# An antibody Fv against a bacterial 2Fe-2S ferredoxin domain

The target is a bacterial protein containing a 2Fe-2S ferredoxin-type domain. The site combines a loop rich in glycine and cysteine with nearby helices that carry both acidic and hydrophobic side chains.

Target sequence: MIKVTYRSADGAEQAVAVEPGMSVMEVAMLQNVDGIVAECGGGCSCATCHVFVDDQWYDSFDAPADEESSMLEFLDGVQPTSRLSCQLLLRPDHDGLSLRTPHTQG

Starting Fv: VH: EVQLVQSGAEVKKPGSSVKVSCKASGGSFSKSLISWVRQAPGQGLEWMGAIIPKLGTVNYAQKFQGRVTITADESTSTAYMELSSLRSEDTAVYYCARQEVTKTSLHYWGQGTLVTVSS VL: NFMLTQPHSVSESPGKTVTISCTRSSGNIIFYGVQWYQQRPGSAPTTVIYENDKLPSGVPDRFSGSIDSSSNSASLTISGLKTEDEADYYCQSSDSLGIYLVFGGGTKLTVL

Co-folded model of the target and the binder:
């Protein structure tokens, strides 16, 4: 079991305990995490599930593949720590992982 | 209004190549994703691959890897699909279709290009 | 990779309701968007549902879409069937990034 903490743009936190092996997006959807579920609702595509990975955790994931980087270029509010949550595979060394969801306009 | 106009029907011999064009008007060509989808007679739709013209990024379905080349020319707002080493089973209508990057829906379709491969 | 399985054909009378299923072979369908396309003979496909349940402008609201995680399937429902609805219908979904697309095998709808 590892602990993953999701922080919404309005400051709410939701911590979940899961086994490694799923993506950040898959965990958020199954645990009904606020901010990601609302963002991906109505036809969730991994390309639209944008998160900011906290600085201390960013390099714990493999660098984005070219496909992910291309998709990120077209999102609003991209920052240096932006990733697509479907590409962030959870491993045992991610216990304590913290990340945030973007503030969304609609 | 977004429109996709494809090149005309072609008859090809086995072993040759075909290059189908797809000219876009309206919307932002460079920031879209152009997919190629084929349909053999009486059969279903089959995705072949796609290009993001602004980035030159191309992704192919595994079945077509090595035989298909997808390119785009931003100056003419035209995407191209070239299929090599043609076989009779490549006889199909070939469509281009446009989606916005980050969305998977193919909202705009070309009229289709019939490619017939026969001896 | 994955497959989307649809019934080969369905039929129903004008004014009735029909439902066309689309079952995803691997990966939980709730993580991916599902689109539905209508194709009449000799024409290119057109979108009737996108992102599971959304209708493009100009599509009648008697068309609806849904997903069901327990059966790992999507459904296209057409109420108040009209003869003009007779067509082939394809579901479509994607892999994790939404770059690699997969179509279902298609369903021929006959309106008797």
């Amino acid at each position: 079991m590892i602990k993953v903490t999701y922080r919404s743009a309005d400051g709410a936190e939701q911590a979940v305990a899961v086994e490694p092996g799923m993506s950040v997006m898959e965990v958020a959807m199954l645990q009904n995490v606020d901010g990601i579920v609302a963002e991906c609702g109505g036809g969730c595509s991994c390309a639209t599930c944008h998160v900011f990975v906290d600085d201390q955790w960013y390099d714990s994931f493999d660098a984005p593949a070219d496909e992910e980087s291309s998709m990120l270029e077209f999102l609003d509010g991209v920052q240096p720590t932006s990733r697509l949550s479907c590409q962030l595979l959870l491993r045992p060394d991610h216990d304590g992982l913290s990340l945030r969801t973007p503030h969304t306009q609609g | 209004e977004v429109q996709l106009v494809q090149s005309g029907a072609e008859v090809k011999k086995p072993g040759s190549s075909v290059k189908v064009s797809c000219k876009a008007s309206g919307g932002s060509f460079s920031k879209s994703l152009i997919s190629w989808v084929r349909q053999a007679p009486g059969q279903g739709l089959e995705w072949m691959g796609a290009i993001i013209p602004k980035l030159g990024t191309v992704n192919y379905a595994q079945k077509f890897q090595g035989r298909v080349t997808i390119t785009a020319d931003e100056s003419t707002s035209t995407a191209y699909m070239e299929l090599s080493s043609l076989r009779s089973e490549d006889t199909a209508v070939y469509y281009c279709a446009r989606q916005e990057v980050t969305k998977t829906s193919l909202h705009y379709w070309g009229q289709g290009t019939l490619v017939t491969v026969s001896s | 990779n994955f497959m989307l399985t649809q019934p080969h054909s369905v039929s129903e009378s004008p004014g009735k309701t029909v439902t066309i299923s689309c079952t995803r072979s691997s990966g939980n369908i709730i993580f991916y968007g599902v689109q539905w396309y209508q194709q009449r003979p000799g024409s290119a496909p057109t979108t009737v549902i996108y992102e599971n349940d959304k209708l493009p402008s100009g599509v009648p609201d008697r068309f609806s879409g849904s997903i069901d995680s327990s059966s790992n399937s999507a459904s296209l429902t057409i109420s108040g069937l009209k003869t003009e609805d007779e067509a082939d219908y394809y579901c479509q979904s994607s892999d994790s990034l939404g770059i690699y697309l997969v179509f279902g095998g298609g369903t021929k709808l006959t309106v008797l």

Binder residues are marked heavy or light, and unmarked residues belong to the target. Numbering is sequential along each chain and follows no antibody scheme. All structures and outcomes here are computed predictions, plausible but untested by experiment.

## Light K54R + S96Y

The predicted call on this pair is far worse than the start. Light Ser96 hydrogen-bonds to Gln87, while light Lys54 has no steady contact. The mutant cannot be placed reliably on the target. Crowding by the tyrosine is plausible, but neither change is isolated.

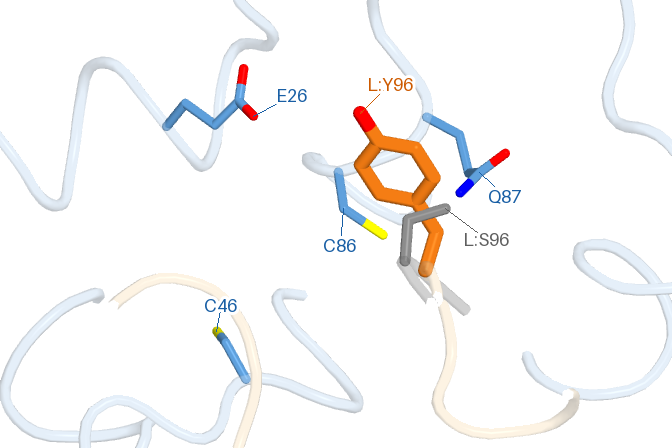
Light S96Y near Glu26, Cys46, Cys86 and Gln87, with the old side chain gray, the new one orange and target residues blue. In every panel, a dashed line is a polar contact in that particular model; only those that persist from model to model count as bonds in the text.

## Light G33P

For this binder, light G33P is predicted to hinder binding. Light Gly33, in CDR-L1, only grazes Gly43, and the mutant has no dependable bound arrangement. Proline may restrict the backbone unfavorably.

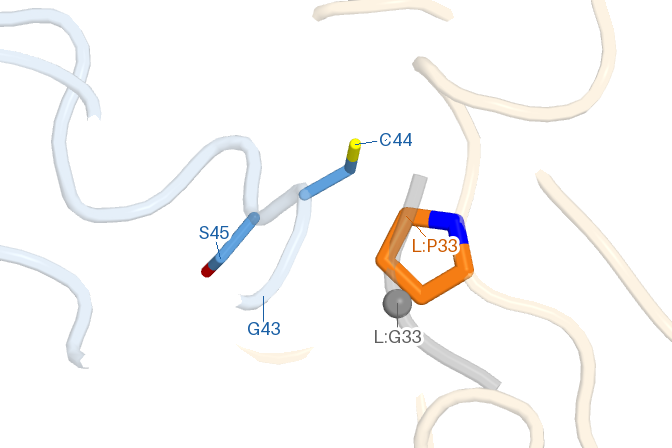
Light G33P beside Gly43, Cys44 and Ser45.

## Light F31Y

The computed verdict on light F31Y is strongly detrimental. Light Phe31 of CDR-L1 rests against Met25, Glu26, Met29 and Leu30. The mutant's placement is uncertain, but its added hydroxyl may be costly to bury against this largely nonpolar patch.

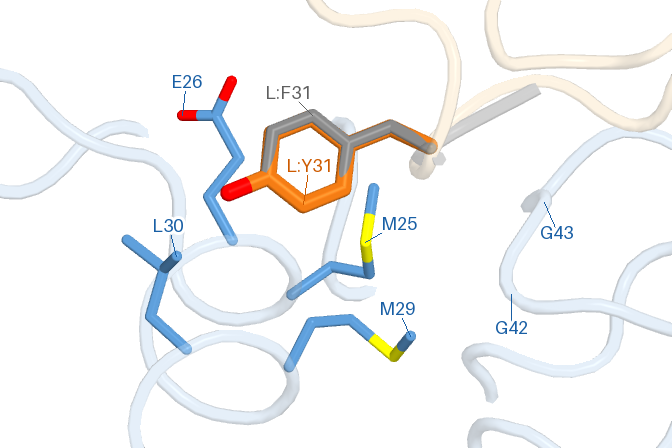
Light F31Y with Met25, Glu26, Met29 and Leu30.

## Heavy K31M + light L97F

For this pair, the predicted call is far worse. Heavy Lys31 lies against Phe74, and light Leu97 against Glu67, Glu68 and Gln87. No convincing complex emerges for the mutant, so its contacts cannot show which change is responsible.

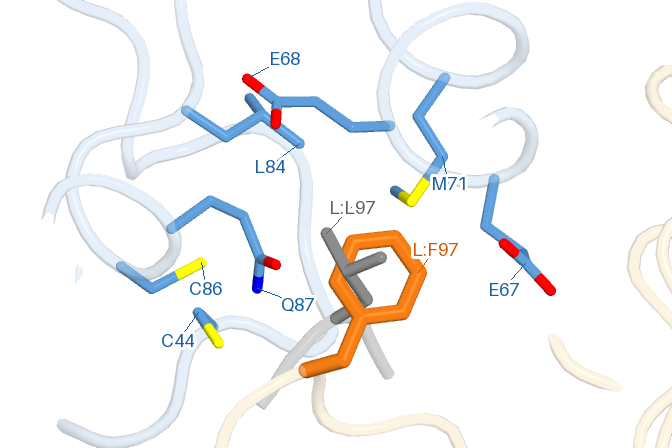
Light L97F among Glu67, Glu68, Met71 and Gln87.

## Heavy L55Y + N59K

Together, these CDR-H2 changes are expected to help binding. Heavy Tyr55 covers Ser70, Glu73 and Phe74, as the leucine does. Heavy Asn59 hardly reaches Glu67, whereas the longer, positive lysine forms a salt bridge with it. Heavy Thr57 also gains contact with Glu67, and heavy Thr102 with Ala47. Charge pairing is an attractive explanation, though either change could contribute. Both carry forward into the best design so far.

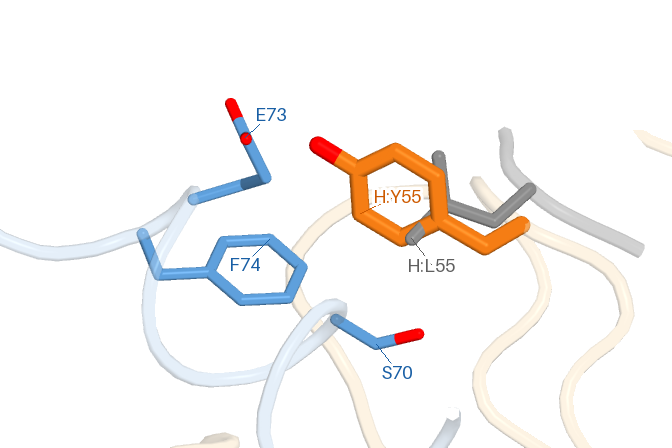
Heavy L55Y beside Ser70, Glu73 and Phe74.

## Heavy K103Y + light L97Y

The modelled verdict on this mutant is strongly detrimental. Heavy Lys103 and light Leu97 each make a backbone hydrogen bond with Ser45, and the leucine nestles among Glu67, Glu68, Met71 and Gln87. With both tyrosines present, the binding geometry is unresolved and their effects cannot be separated.

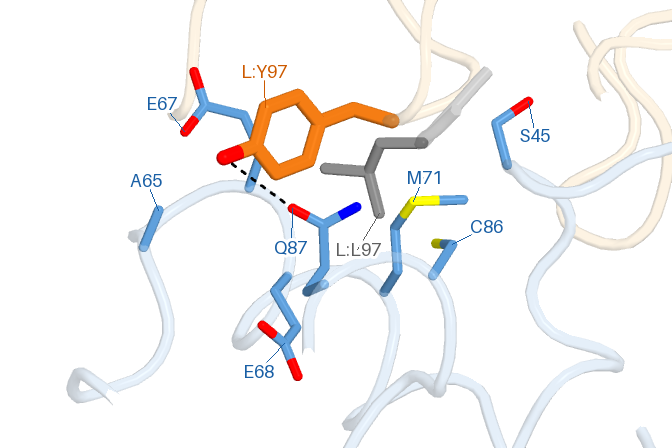
Light L97Y with Ser45, Glu67, Glu68, Met71 and Gln87.

## Heavy T57K

Heavy T57K draws a predicted call of far worse. Heavy Thr57 fits against Asp66, Glu67 and Ser70 and hydrogen-bonds to Ser70. Lysine merely brushes Asp66 and Ser70, while heavy Lys54 loses Phe74 and heavy Thr102 loses Ala47. Even beside acidic residues, a close polar fit seems to matter more than positive charge.

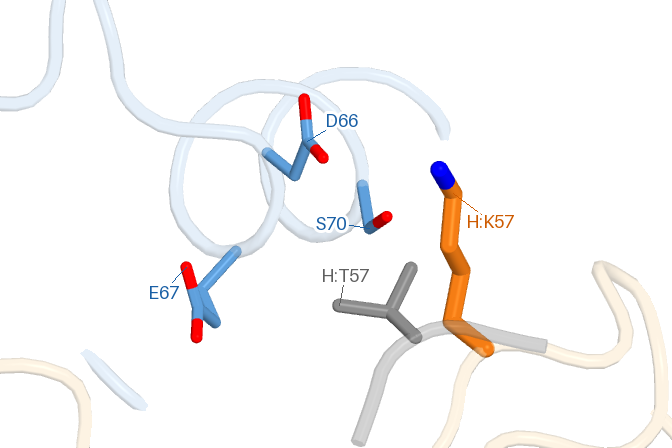
Heavy T57K near Asp66, Glu67 and Ser70.

## Heavy Y55L + H107P

In this Fv, the pair is predicted to hinder binding. Heavy Leu55 keeps the tyrosine's partners, and heavy position 107 has no steady contact before or after. However, heavy Thr57 loses Glu67 and heavy Thr102 loses Ala47. The cause could be the missing ring, a proline-induced shift in CDR-H3, or both.

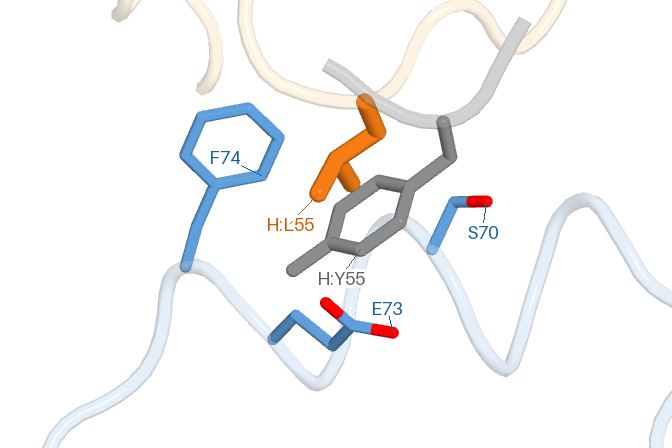
Heavy Y55L beside Ser70, Glu73 and Phe74.

## Light F31V

The computed verdict on light F31V is detrimental. In the best design so far, light Phe31 spans Met22, Met25, Glu26, Met29 and Leu30. Valine reaches only Glu26 and Met29, and the backbone hydrogen bond moves from Gly43 to Cys44. Valine is apparently too small to cover the patch.

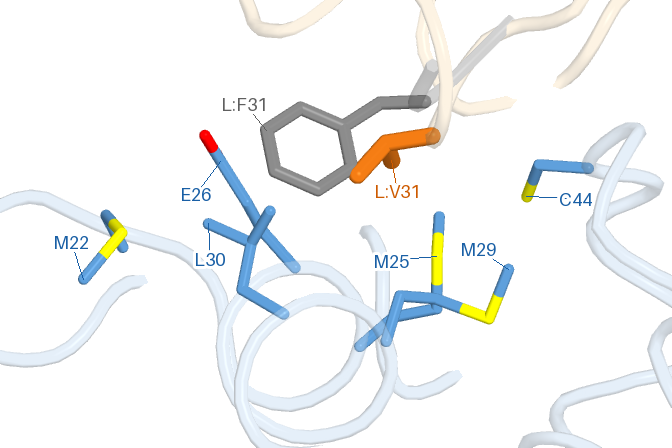
Light F31V with Met22, Met25, Glu26, Met29 and Leu30.

## Light L97Y

For light L97Y alone, the predicted call is far worse. The leucine's fit among Glu67, Glu68, Met71 and Gln87 gives way to an ill-defined complex. This CDR-L3 change is therefore damaging even without heavy K103Y, perhaps because a rigid ring fits the space poorly.

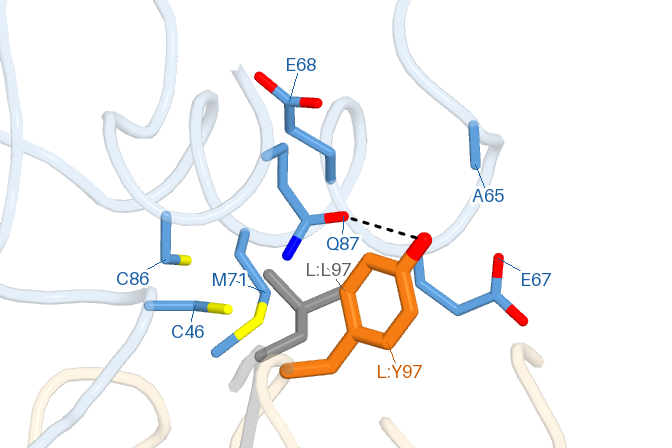
Light L97Y among Glu67, Glu68, Met71 and Gln87.

## Light L97Q

Light L97Q is expected to hinder binding severely. The same leucine contacts are at stake, and again the mutant finds no trustworthy position. Glutamine is near leucine in size, which suggests that nonpolar character or branched shape matters here.

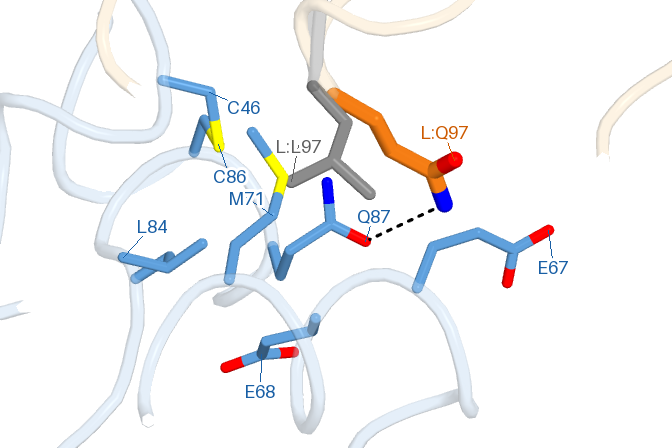
Light L97Q near Glu67, Glu68, Met71, Leu84 and Gln87.

## Light G33Y

The modelled verdict on light G33Y is inconsequential. Light Gly33 hydrogen-bonds to the backbone of Gly41 in the best design so far; tyrosine does too, and also leans on that residue. Heavy Thr104 gains Ser45, but heavy Lys31 loses Phe74 and heavy Thr102 loses Ala47. Gains and losses may cancel, and the glycine stays.

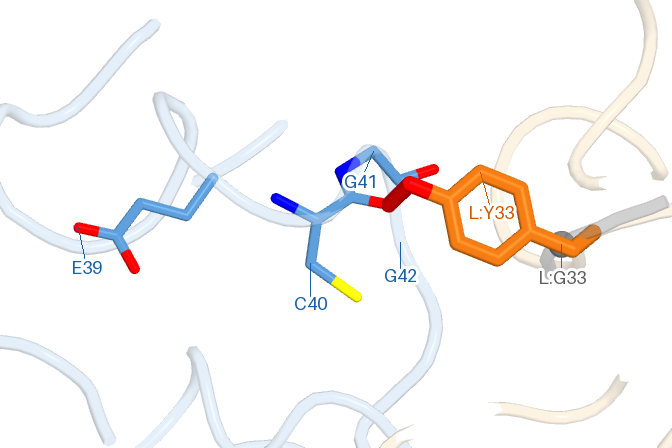
Light G33Y beside Glu39, Cys40, Gly41 and Gly42.

## Light G33L

The predicted call on light G33L is better. Leucine trades the Gly41 hydrogen bond for packing against Gly43, while heavy Thr104 gains Ser45 and heavy Thr102 loses Ala47. A nonpolar side chain may sit well on the exposed backbone of this glycine-rich loop. The change joins the best design so far.

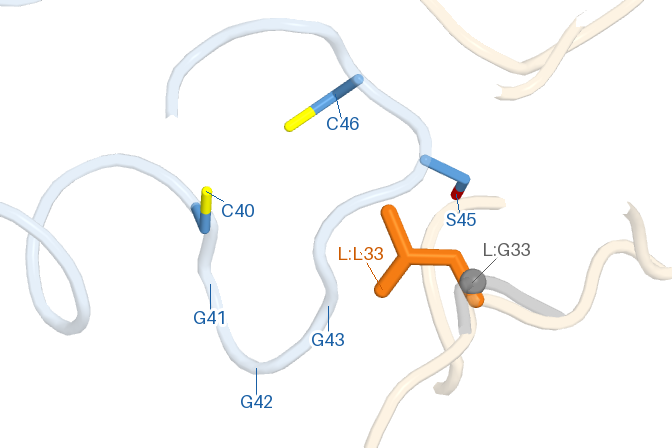
Light G33L with Gly41, Gly42, Gly43 and Ser45.

## Heavy T102F

For this binder, heavy T102F is predicted to help binding. Heavy Thr102, in CDR-H3, only skims Cys46 and Ala47. Phenylalanine presses against both, along with Ser45, Met71 and Leu75. Its ring probably fills a hydrophobic recess between loop and helix. This change also carries forward.

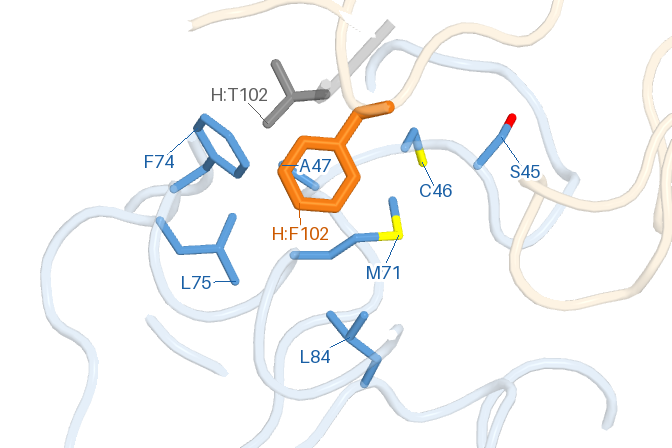
Heavy T102F among Ser45, Cys46, Ala47, Met71 and Leu75.

## Heavy F102V

The computed verdict on heavy F102V is detrimental. Valine gives up the ring's broad packing and scarcely meets Cys46 and Ala47. Heavy Lys31 regains Phe74, but light Phe31 loses its backbone bond to Gly43. Valine resembles threonine in size, so hydrophobicity without reach appears insufficient.

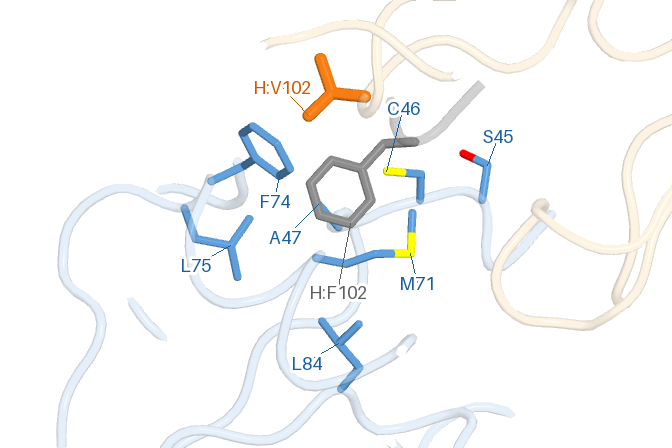
Heavy F102V among Ser45, Cys46, Ala47, Met71 and Leu75.

## Light L97F

On its own, light L97F receives a predicted call of far worse. Phenylalanine retains the leucine's contacts with Glu67, Glu68 and Gln87 and adds Leu84, so the contacts do not explain the drop. Taken with tyrosine and glutamine, it suggests a need for leucine's particular shape.

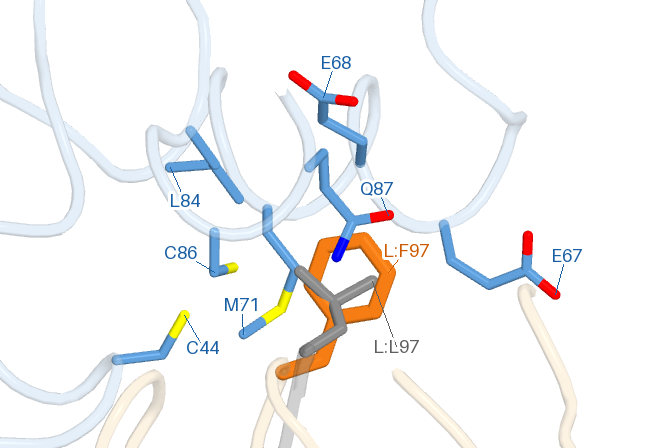
Light L97F near Glu67, Glu68, Leu84 and Gln87.

## Heavy K59R

Heavy K59R is expected to be roughly binding-neutral. Arginine forms a salt bridge with Glu67 just as lysine does, suggesting that either long, positive side chain serves. The lysine stays.

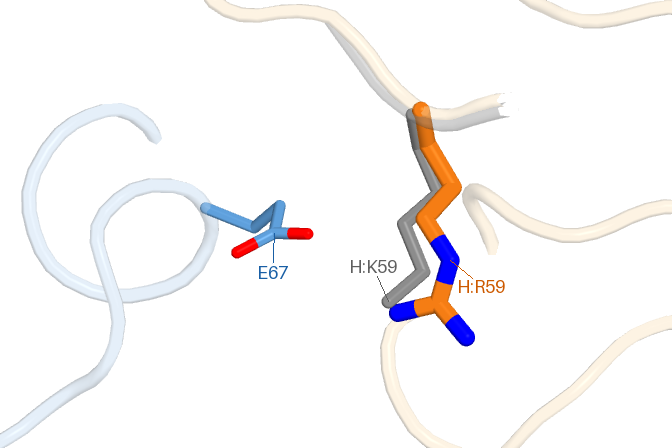
Heavy K59R beside Glu67.

## Light L33Y

The modelled verdict on light L33Y is inconsequential. In the best design so far, light Leu33 now makes only glancing contact with Cys40, Gly42 and Ser45. Tyrosine hydrogen-bonds to the Cys40 backbone and rests on Ser45, without a clear benefit, so the leucine stays. Because tyrosine also ties with glycine in an earlier background, preferences here may depend on context.

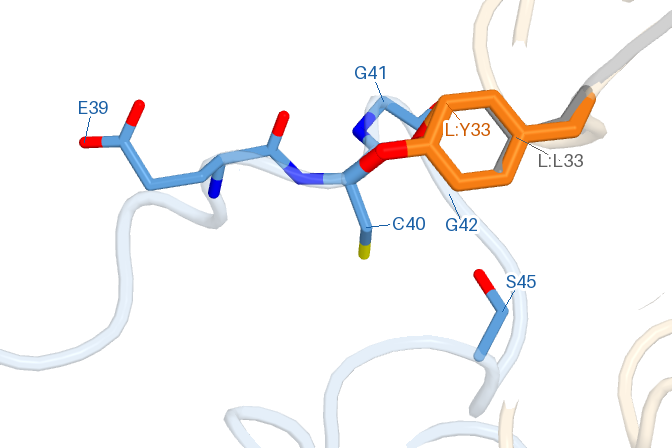
Light L33Y with Glu39, Cys40, Gly41, Gly42 and Ser45.

## Heavy L55Y + N59K + T102F + light G33L

The best design overall carries these four changes and is predicted to bind far better than the start, with a confidently modelled interface.

Final Fv: VH: EVQLVQSGAEVKKPGSSVKVSCKASGGSFSKSLISWVRQAPGQGLEWMGAIIPKYGTVKYAQKFQGRVTITADESTSTAYMELSSLRSEDTAVYYCARQEVFKTSLHYWGQGTLVTVSS VL: NFMLTQPHSVSESPGKTVTISCTRSSGNIIFYLVQWYQQRPGSAPTTVIYENDKLPSGVPDRFSGSIDSSSNSASLTISGLKTEDEADYYCQSSDSLGIYLVFGGGTKLTVL

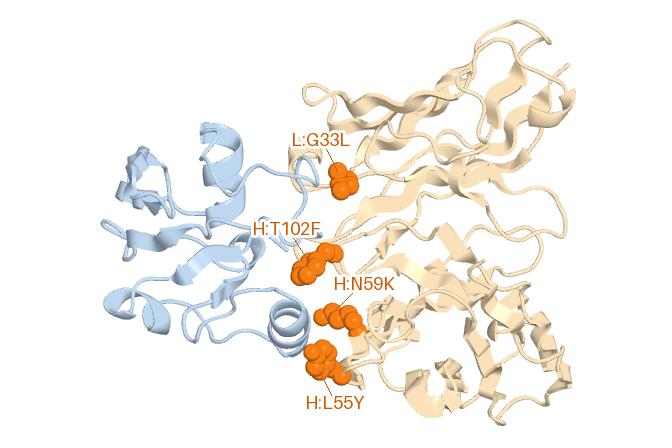
The whole final complex, with the target pale blue, the binder pale orange and side chains that differ from the start as orange spheres.

## What this target wants from a binder

The predictions favor phenylalanine on two largely nonpolar surfaces: heavy Phe102 between Ala47, Met71 and Leu75, and light Phe31 against Glu26, Met29 and Leu30. Heavy Ile52, heavy Lys54, heavy Tyr55 and heavy Val101 gather around Phe74, while light Ile99 meets Glu67 and Met71.

Around Glu67, they favor a different chemistry at each position: lysine or arginine at heavy 59 for a salt bridge, compact threonine at heavy 57 for a hydrogen bond to Ser70, and leucine at light 97 for packing. Small, polar light Ser96 bonds to Gln87 and the Cys44 backbone. Light position 33 is more permissive, accepting leucine or tyrosine.

The same predictions argue against aromatic residues or glutamine at light 97, tyrosine or valine at light 31, proline at light 33, lysine at heavy 57, and short side chains at heavy 102.